Case study: editing a minibinder for UPF0146 protein AKJ37_00100

The target is UPF0146 protein AKJ37_00100 from candidate division MSBL1, or possibly one domain of it.

Target sequence: MAQWISENYSTADKIIEIGIGNTPQVISKLKEELENCELIATDIRKVDTPEGVKSVKDDITKPELSFYENADLIFSIRPPPDLHPQLNKIARRVKGDLLIKPADSEESPSWGELVNYRGAAFYILKLS

Starting binder sequence: NNETPAEKRARVDDEYFDMLRKIQIRRQEIGSDAGRRAAYQEYRRELDAFSAREGMPPRNRYQ

Predicted structure:
Amino acid sequence: MAQWISENYSTADKIIEIGIGNTPQVISKLKEELENCELIATDIRKVDTPEGVKSVKDDITKPELSFYENADLIFSIRPPPDLHPQLNKIARRVKGDLLIKPADSEESPSWGELVNYRGAAFYILKLS
Amino acid sequence: NNETPAEKRARVDDEYFDMLRKIQIRRQEIGSDAGRRAAYQEYRRELDAFSAREGMPPRNRYQ
């Protein structure tokens, strides 16, 4: 997934991960690959992030939209499906693309385009 | 109950998402995608039961 993002968003100015939790691997790879991109990781708790990644405490059920403005891509890994509408709403409000990696096919969003890339499957919603 | 409809919706949303946050914290410690889904399905029943007790439809991933 990280390599696909690096290839398809190589000129992005701002990319946001929602709900980073304990999984910094994707955004760390993006930091290595995207020299001029602002990288932001959000979570409902203040969490430590890799160097060069801005950490933001935000609850997407009551979001501060200014954090998400001008995002070229917003992505979330294994979000609970109940949060799919909130993710969609944020992405639509700021007109950023949305990428979701579900935990399995049973947790897939009902919207977006399925991408299969080197054995990984995820969904992209183009809104920009 | 002396709740307005707006007050009830706010309380129900807050309680629902509090339950969901607890589920997600537990899921983050599970090492497999199948296990994460099974845990979610278990708590899904609790979330639906809560919605029913409040007289609300289940939140089946409405857009």

All structures and binding outcomes here are computed predictions, not measurements.

Mutant 1. Tyr62→Lys leaves predicted binding about the same. The tyrosine, in the binder's tail loop, has no lasting contact with the target, and the lysine only grazes target Glu106, apparently too lightly for their opposite charges to matter. The starting design remains the parent sequence.

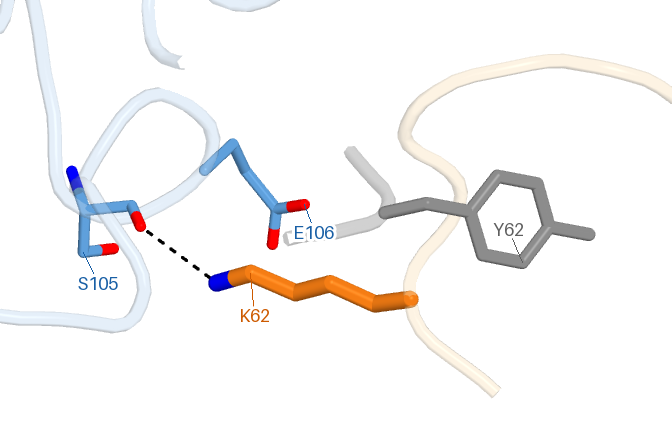
Tyr62→Lys near target Ser105 and Glu106, with the old binder laid onto the new pose, the old side chain gray, the new one orange and target residues blue. Throughout, dashed lines are the polar contacts of just the one model drawn; the discussion ignores those that don't recur across predictions.

Mutant 2. With Gln24→Tyr, predicted binding is weaker. From the binder's first helix, the glutamine hydrogen-bonds to the backbone of target Arg78 and lies against Pro80. The mutant cannot be placed reliably, so any explanation is tentative, but a bulky ring may be unable to reproduce that bond here. The edit is dropped.

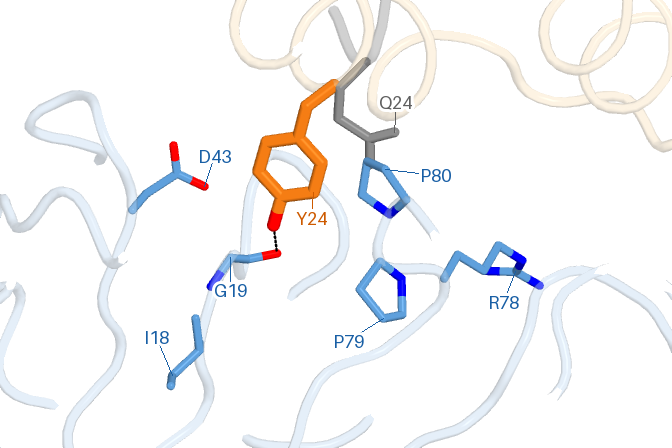
Gln24→Tyr with target Arg78, Pro79 and Pro80.

Mutant 3. Arg27→Tyr, Asp33→Ser and Arg37→Glu together lower predicted affinity. The original residues form salt bridges across the interface: Arg27 from the first helix to target Glu107, and Asp33 and Arg37 from the second to target Arg78 and Asp104, respectively. Removing or reversing these charges plausibly costs the pairings, though the mutant's position is uncertain and no single edit can be blamed. None is kept.

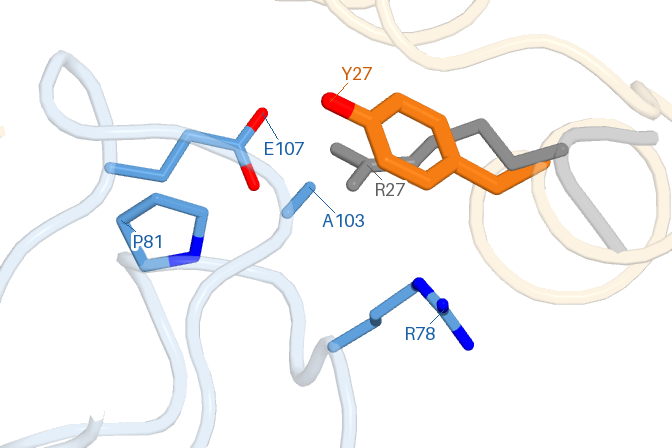
Arg27→Tyr near target Arg78 and Glu107, with the mutant laid onto the earlier design's pose.

Mutant 4. The modelled interaction gets weaker with Phe17→Lys and Gln24→Tyr. In the first helix, Phe17 rests on target Thr61 and Leu83, a surface suited to a nonpolar ring. No dependable arrangement emerges for the mutant. Because Tyr24 alone already weakens the prediction, the lysine's share is unknown. The parent sequence stands.

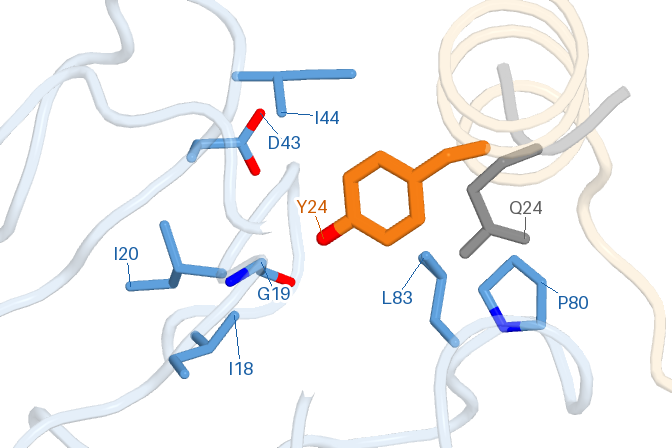
Gln24→Tyr with target Ile44, Pro80 and Leu83.

Mutant 5. Tyr40→Val makes predicted binding much weaker. This second-helix tyrosine lays its ring against target Pro81 and Asp82 and hydrogen-bonds to Asp82. Valine is short and has no hydroxyl, so it probably supplies neither interaction, and the binder no longer settles convincingly on the target. Tyr40 stays.

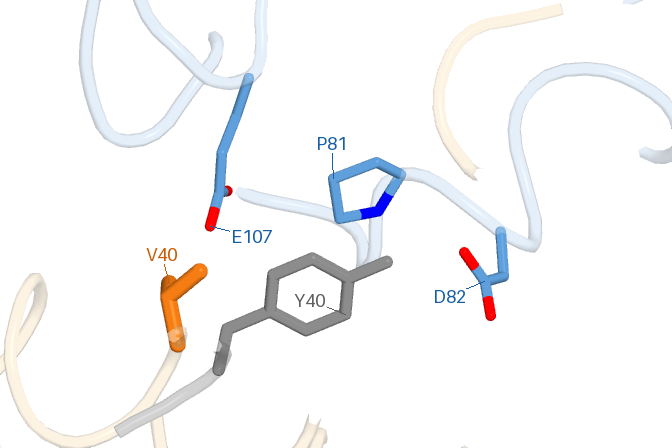
Tyr40→Val with target Pro81, Asp82 and Glu107.

Mutant 6. A binder carrying Gln24→Tyr and Tyr62→Phe is predicted to bind worse. Its placement is unclear, but it again gives up the glutamine that bonds to the target's Arg78 backbone, whereas Tyr62 has no stable contact to lose. Tyr24 could therefore account for the decline. Both edits are discarded.

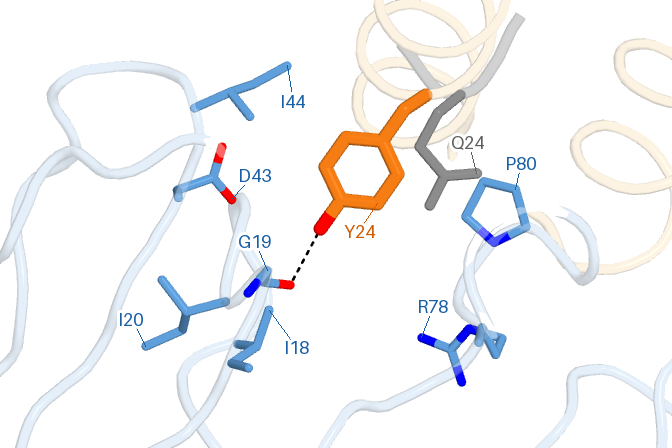
Gln24→Tyr with target Ile44, Arg78 and Pro80.

Mutant 7. Tyr62→Phe alone leaves predicted affinity essentially unchanged. Neither ring holds a contact with the target, so the hydroxyl seems dispensable here. Elsewhere, binder Ile25 meets target Arg45 and binder Arg37 pairs with target Glu106, without net benefit. The parent sequence is retained.

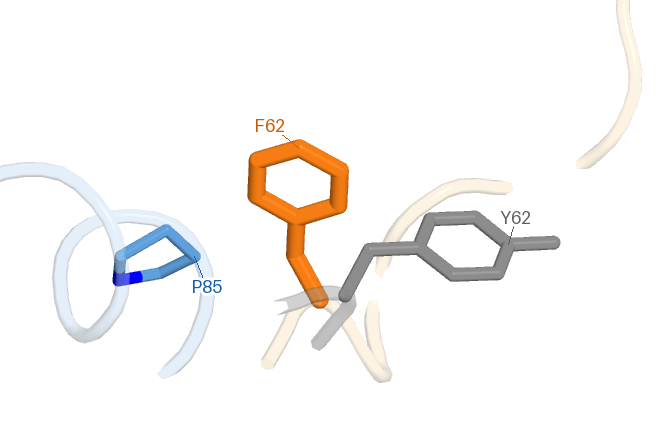
Tyr62→Phe near target Pro85.

Mutant 8. Predicted affinity falls sharply with Arg27→Glu and Leu47→Met. The first edit puts a negative charge where the binder had a salt bridge to target Glu107, while Leu47, in the second helix, only brushes target Asp82. Repulsion is the likelier cause, although the edits are not separated and the mutant's pose is unreliable. Neither is adopted.

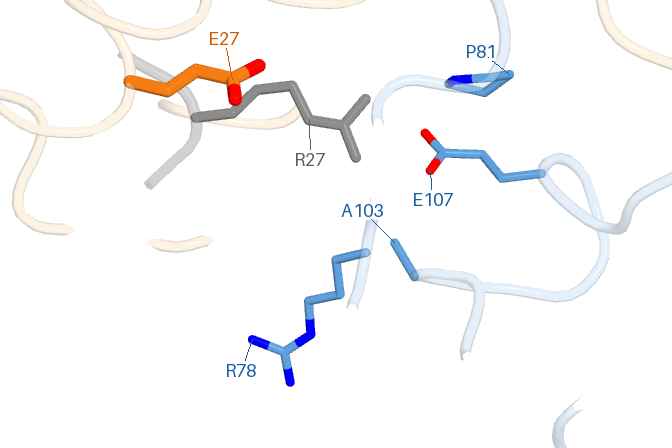
Arg27→Glu with target Arg78 and Glu107.

Mutant 9. With Tyr16→Gln and Tyr62→Phe, predicted binding is stronger. Tyr16, in the first helix, touches and hydrogen-bonds to target Asp82, whereas Gln16 makes no lasting contact. Phe62 now lies against target Thr61, Pro85 and Gln86. Since Phe62 alone changed little, removing Tyr16 may give the tail room to settle there. Binder Gln24 also reaches target Leu83, while binder Asp14 loses its salt bridge to target Lys62. This mutant becomes the parent sequence.

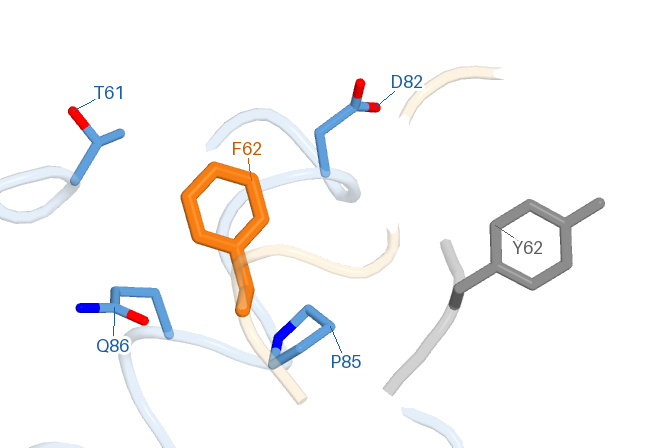
Tyr62→Phe with target Thr61, Pro85 and Gln86, the old binder laid onto the new pose.

Mutant 10. Ile25→Phe, Arg36→Ile and Tyr43→Glu make the modelled interaction far weaker. In the first helix, Phe25 keeps the isoleucine's contact with target Arg45 but not with Ile44. In the second, Ile36 still touches target Arg78, and Glu43 loses the tyrosine's packing and hydrogen bond to target Asp82, an acid that may repel it. The binder shifts, and its Tyr40 loses packing on target Pro80 and Asp82. Any of the edits could contribute, and all are rejected.

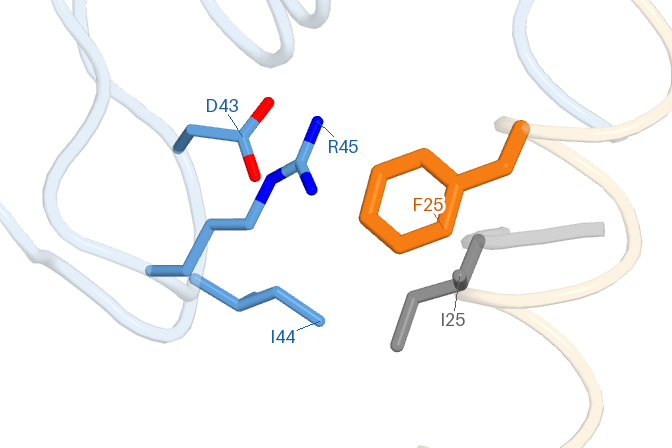
Ile25→Phe with target Asp43, Ile44 and Arg45.

Mutant 11. Gln24→Tyr, in the current parent sequence, makes no appreciable difference to predicted binding. Here the glutamine touches target Pro80 and Leu83 but lacks its earlier bond to the Arg78 backbone, which may be why replacement is now tolerated. Tyrosine keeps both contacts and adds target Ile44, although binder Ile25 loses its contact with that residue. The edit is not carried forward.

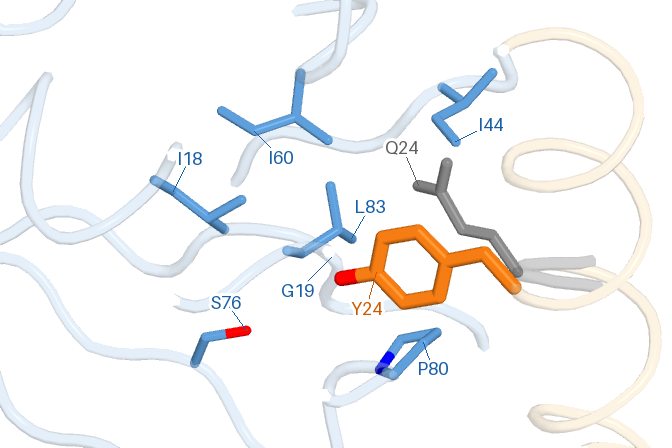
Gln24→Tyr among target Ile44, Ile60, Pro80 and Leu83.

Mutant 12. Predicted affinity is lower with Gln28→Leu, Leu47→Phe and Arg61→Lys. The first-helix Gln28 hydrogen-bonds to target Asn22, Asp43 and Arg45, while leucine merely rests on target Gly19 and Gly21. Phe47 loses a faint touch on target Asp82, and neither side chain at tail position 61 engages the target. The lost polar bonds are the most plausible cause, though untested alone. The parent sequence is unchanged.

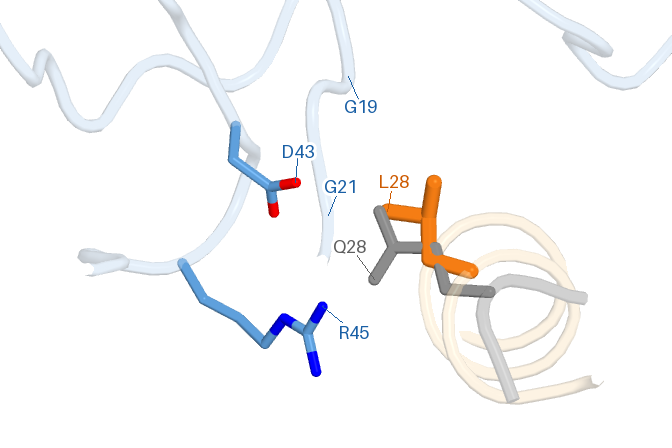
Gln28→Leu with target Gly19, Gly21, Asp43 and Arg45.

Mutant 13. The combination Leu20→Val, Glu29→Lys and Tyr43→Asn is predicted to bind much worse. In the first helix, Leu20 covers target Asp82 and Leu83, and Glu29 only skims target Arg45. Tyr43 bonds to target Asp82. The shorter valine and asparagine may fall short of these partners, but no trustworthy pose is available to show it. All are set aside.

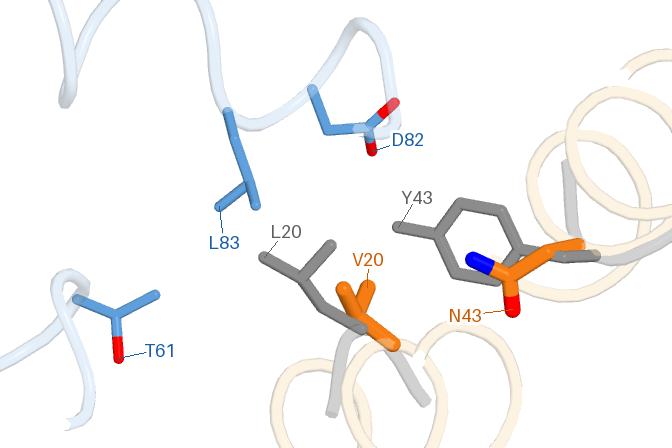
Leu20→Val and Tyr43→Asn near target Thr61, Asp82 and Leu83, with the mutant laid onto the earlier design's pose.

Mutant 14. With Asp14→Glu, Phe17→Lys and Gln24→Tyr, all in the first helix, the modelled interaction gets stronger. The longer Glu14 forms a salt bridge with target Lys62, which Asp14 had ceased to reach. Lys17 keeps the phenylalanine's contact with target Thr61, and Tyr24 fits against the nonpolar target residues Ile44, Ile60, Pro80 and Leu83. Tyr24 alone was neutral in this parent sequence, so the gain seems to need one or both companions. All three edits enter the parent sequence.

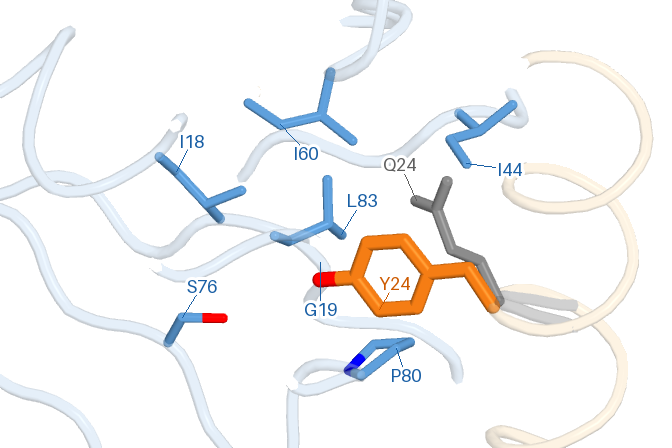
Gln24→Tyr with target Ile44, Ile60, Pro80 and Leu83.

Mutant 15. Arg9→Lys raises predicted affinity. Neither side chain at this first-helix position holds a contact with the target, so local contacts do not explain the result. Farther away, binder Phe62 gains backbone-to-backbone hydrogen bonds with target Asp82 and Gln86, while binder Leu20 leaves Asp82. A better-seated tail may contribute, though its link to the edit is unclear. Lys9 joins the parent sequence.

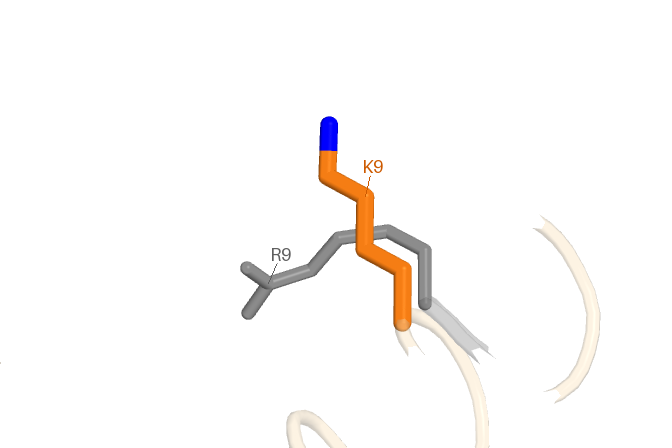
Arg9→Lys, with no target residue close enough to be drawn.

Mutant 16. Lys17→Asn, Arg27→Tyr and Phe62→Tyr weaken predicted binding. Asn17 still meets target Thr61. Tyr27 lies along target Pro79 and Pro80 and hydrogen-bonds to Glu107, but lacks the arginine's salt bridge to Glu107 and bond to the Arg78 backbone. Tyr62 loses the tail's backbone bonds, and binder Asp33 its pairing with target Arg78. The new packing apparently fails to repay these losses, and the edits are dropped.

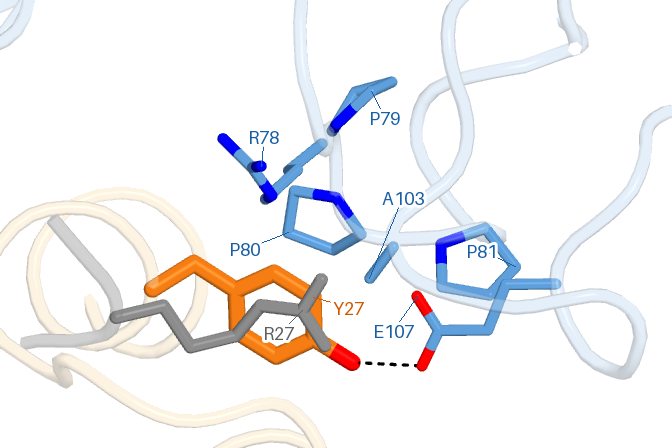
Arg27→Tyr with target Arg78, Pro79, Pro80 and Glu107.

Mutant 17. Predicted binding is far weaker with Lys17→Glu, Leu20→Lys and Tyr40→Phe. Glu17 scarcely reaches target Thr61. Lys20 keeps target Leu83 but loses Thr61 and Pro80, bringing a charge to a largely nonpolar patch. Phe40 preserves the ring's packing but has no hydroxyl to bond with target Asp82, and binder Phe62 also loses its backbone bond there. The damage cannot be assigned to one edit, and none is retained.

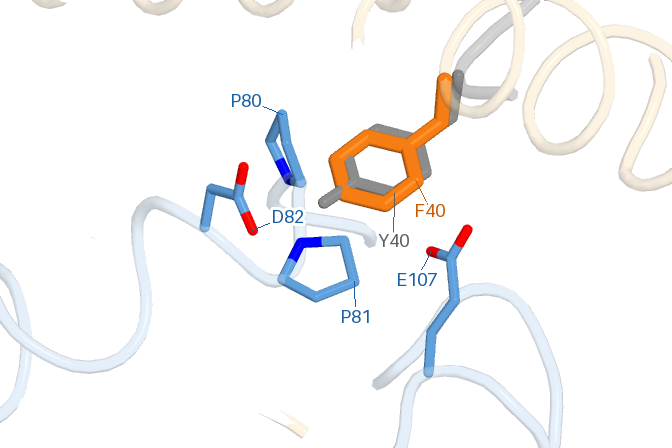
Tyr40→Phe with target Pro80, Pro81 and Asp82.

Mutant 18. With Arg27→Glu and Gln63→Asn, predicted affinity is much lower. Glutamate again replaces the binder's positive partner for target Glu107, and asparagine shortens a tail residue that rests on target Pro85 and Lys89. The pose is too uncertain to interpret. Both mutants containing Glu27 fare very poorly, which suggests charge repulsion without isolating it. The parent sequence stays.

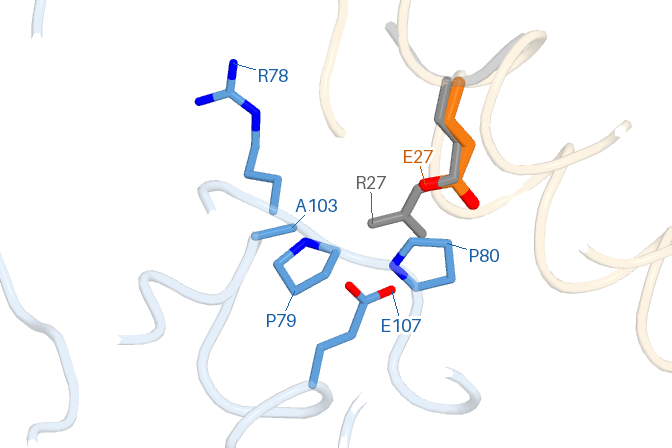
Arg27→Glu with target Arg78, Pro80 and Glu107.

The best design overall is mutant 15, which carries Arg9→Lys, Asp14→Glu, Tyr16→Gln, Phe17→Lys, Gln24→Tyr and Tyr62→Phe. It has a confidently modelled interface and is predicted to bind far better than the starting design.

Final binder sequence: NNETPAEKKARVDEEQKDMLRKIYIRRQEIGSDAGRRAAYQEYRRELDAFSAREGMPPRNRFQ

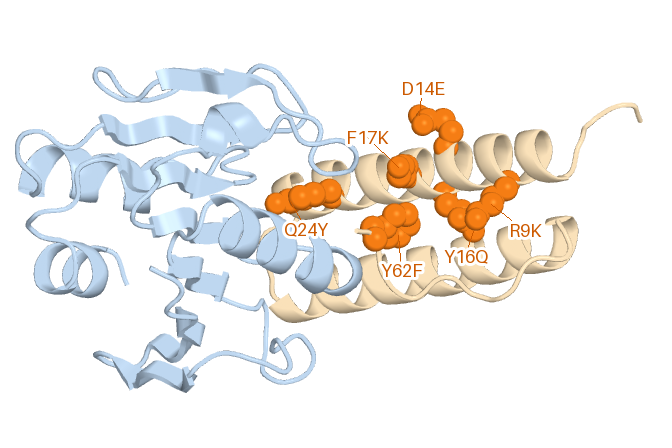
The whole final complex, with the target pale blue, the binder pale orange and side chains that differ from the start as orange spheres.

The predictions favor a binder that covers the target's Pro80 to Leu83 stretch with sizeable side chains and offers hydrogen-bond donors to Asp82. Binder Tyr40 has the clearest individual support, and Tyr43 and Arg44 engage the same aspartate. Nearby, binder Leu20 and Tyr24 cover the patch formed by target Ile44, Ile60, Thr61, Pro80 and Leu83, although Tyr24 is favored only alongside other edits. In the tail, Phe62 is favored when paired with Gln16, and its backbone bonds to target Asp82 and Gln86.

Around this center, the predictions favor complementary charges and polar groups: binder Glu14 for target Lys62, Arg21 for Asp59, Arg27 for Glu107, Asp33 for Arg78, Arg37 for Asp104 and Glu106, and Gln28 for Asp43. They argue most directly against a small nonpolar residue at binder position 40. On less certain evidence from combined edits, they also discourage acids at binder positions 27, 37 and 43, a shortened or charged side chain at 20, and a nonpolar one at 28.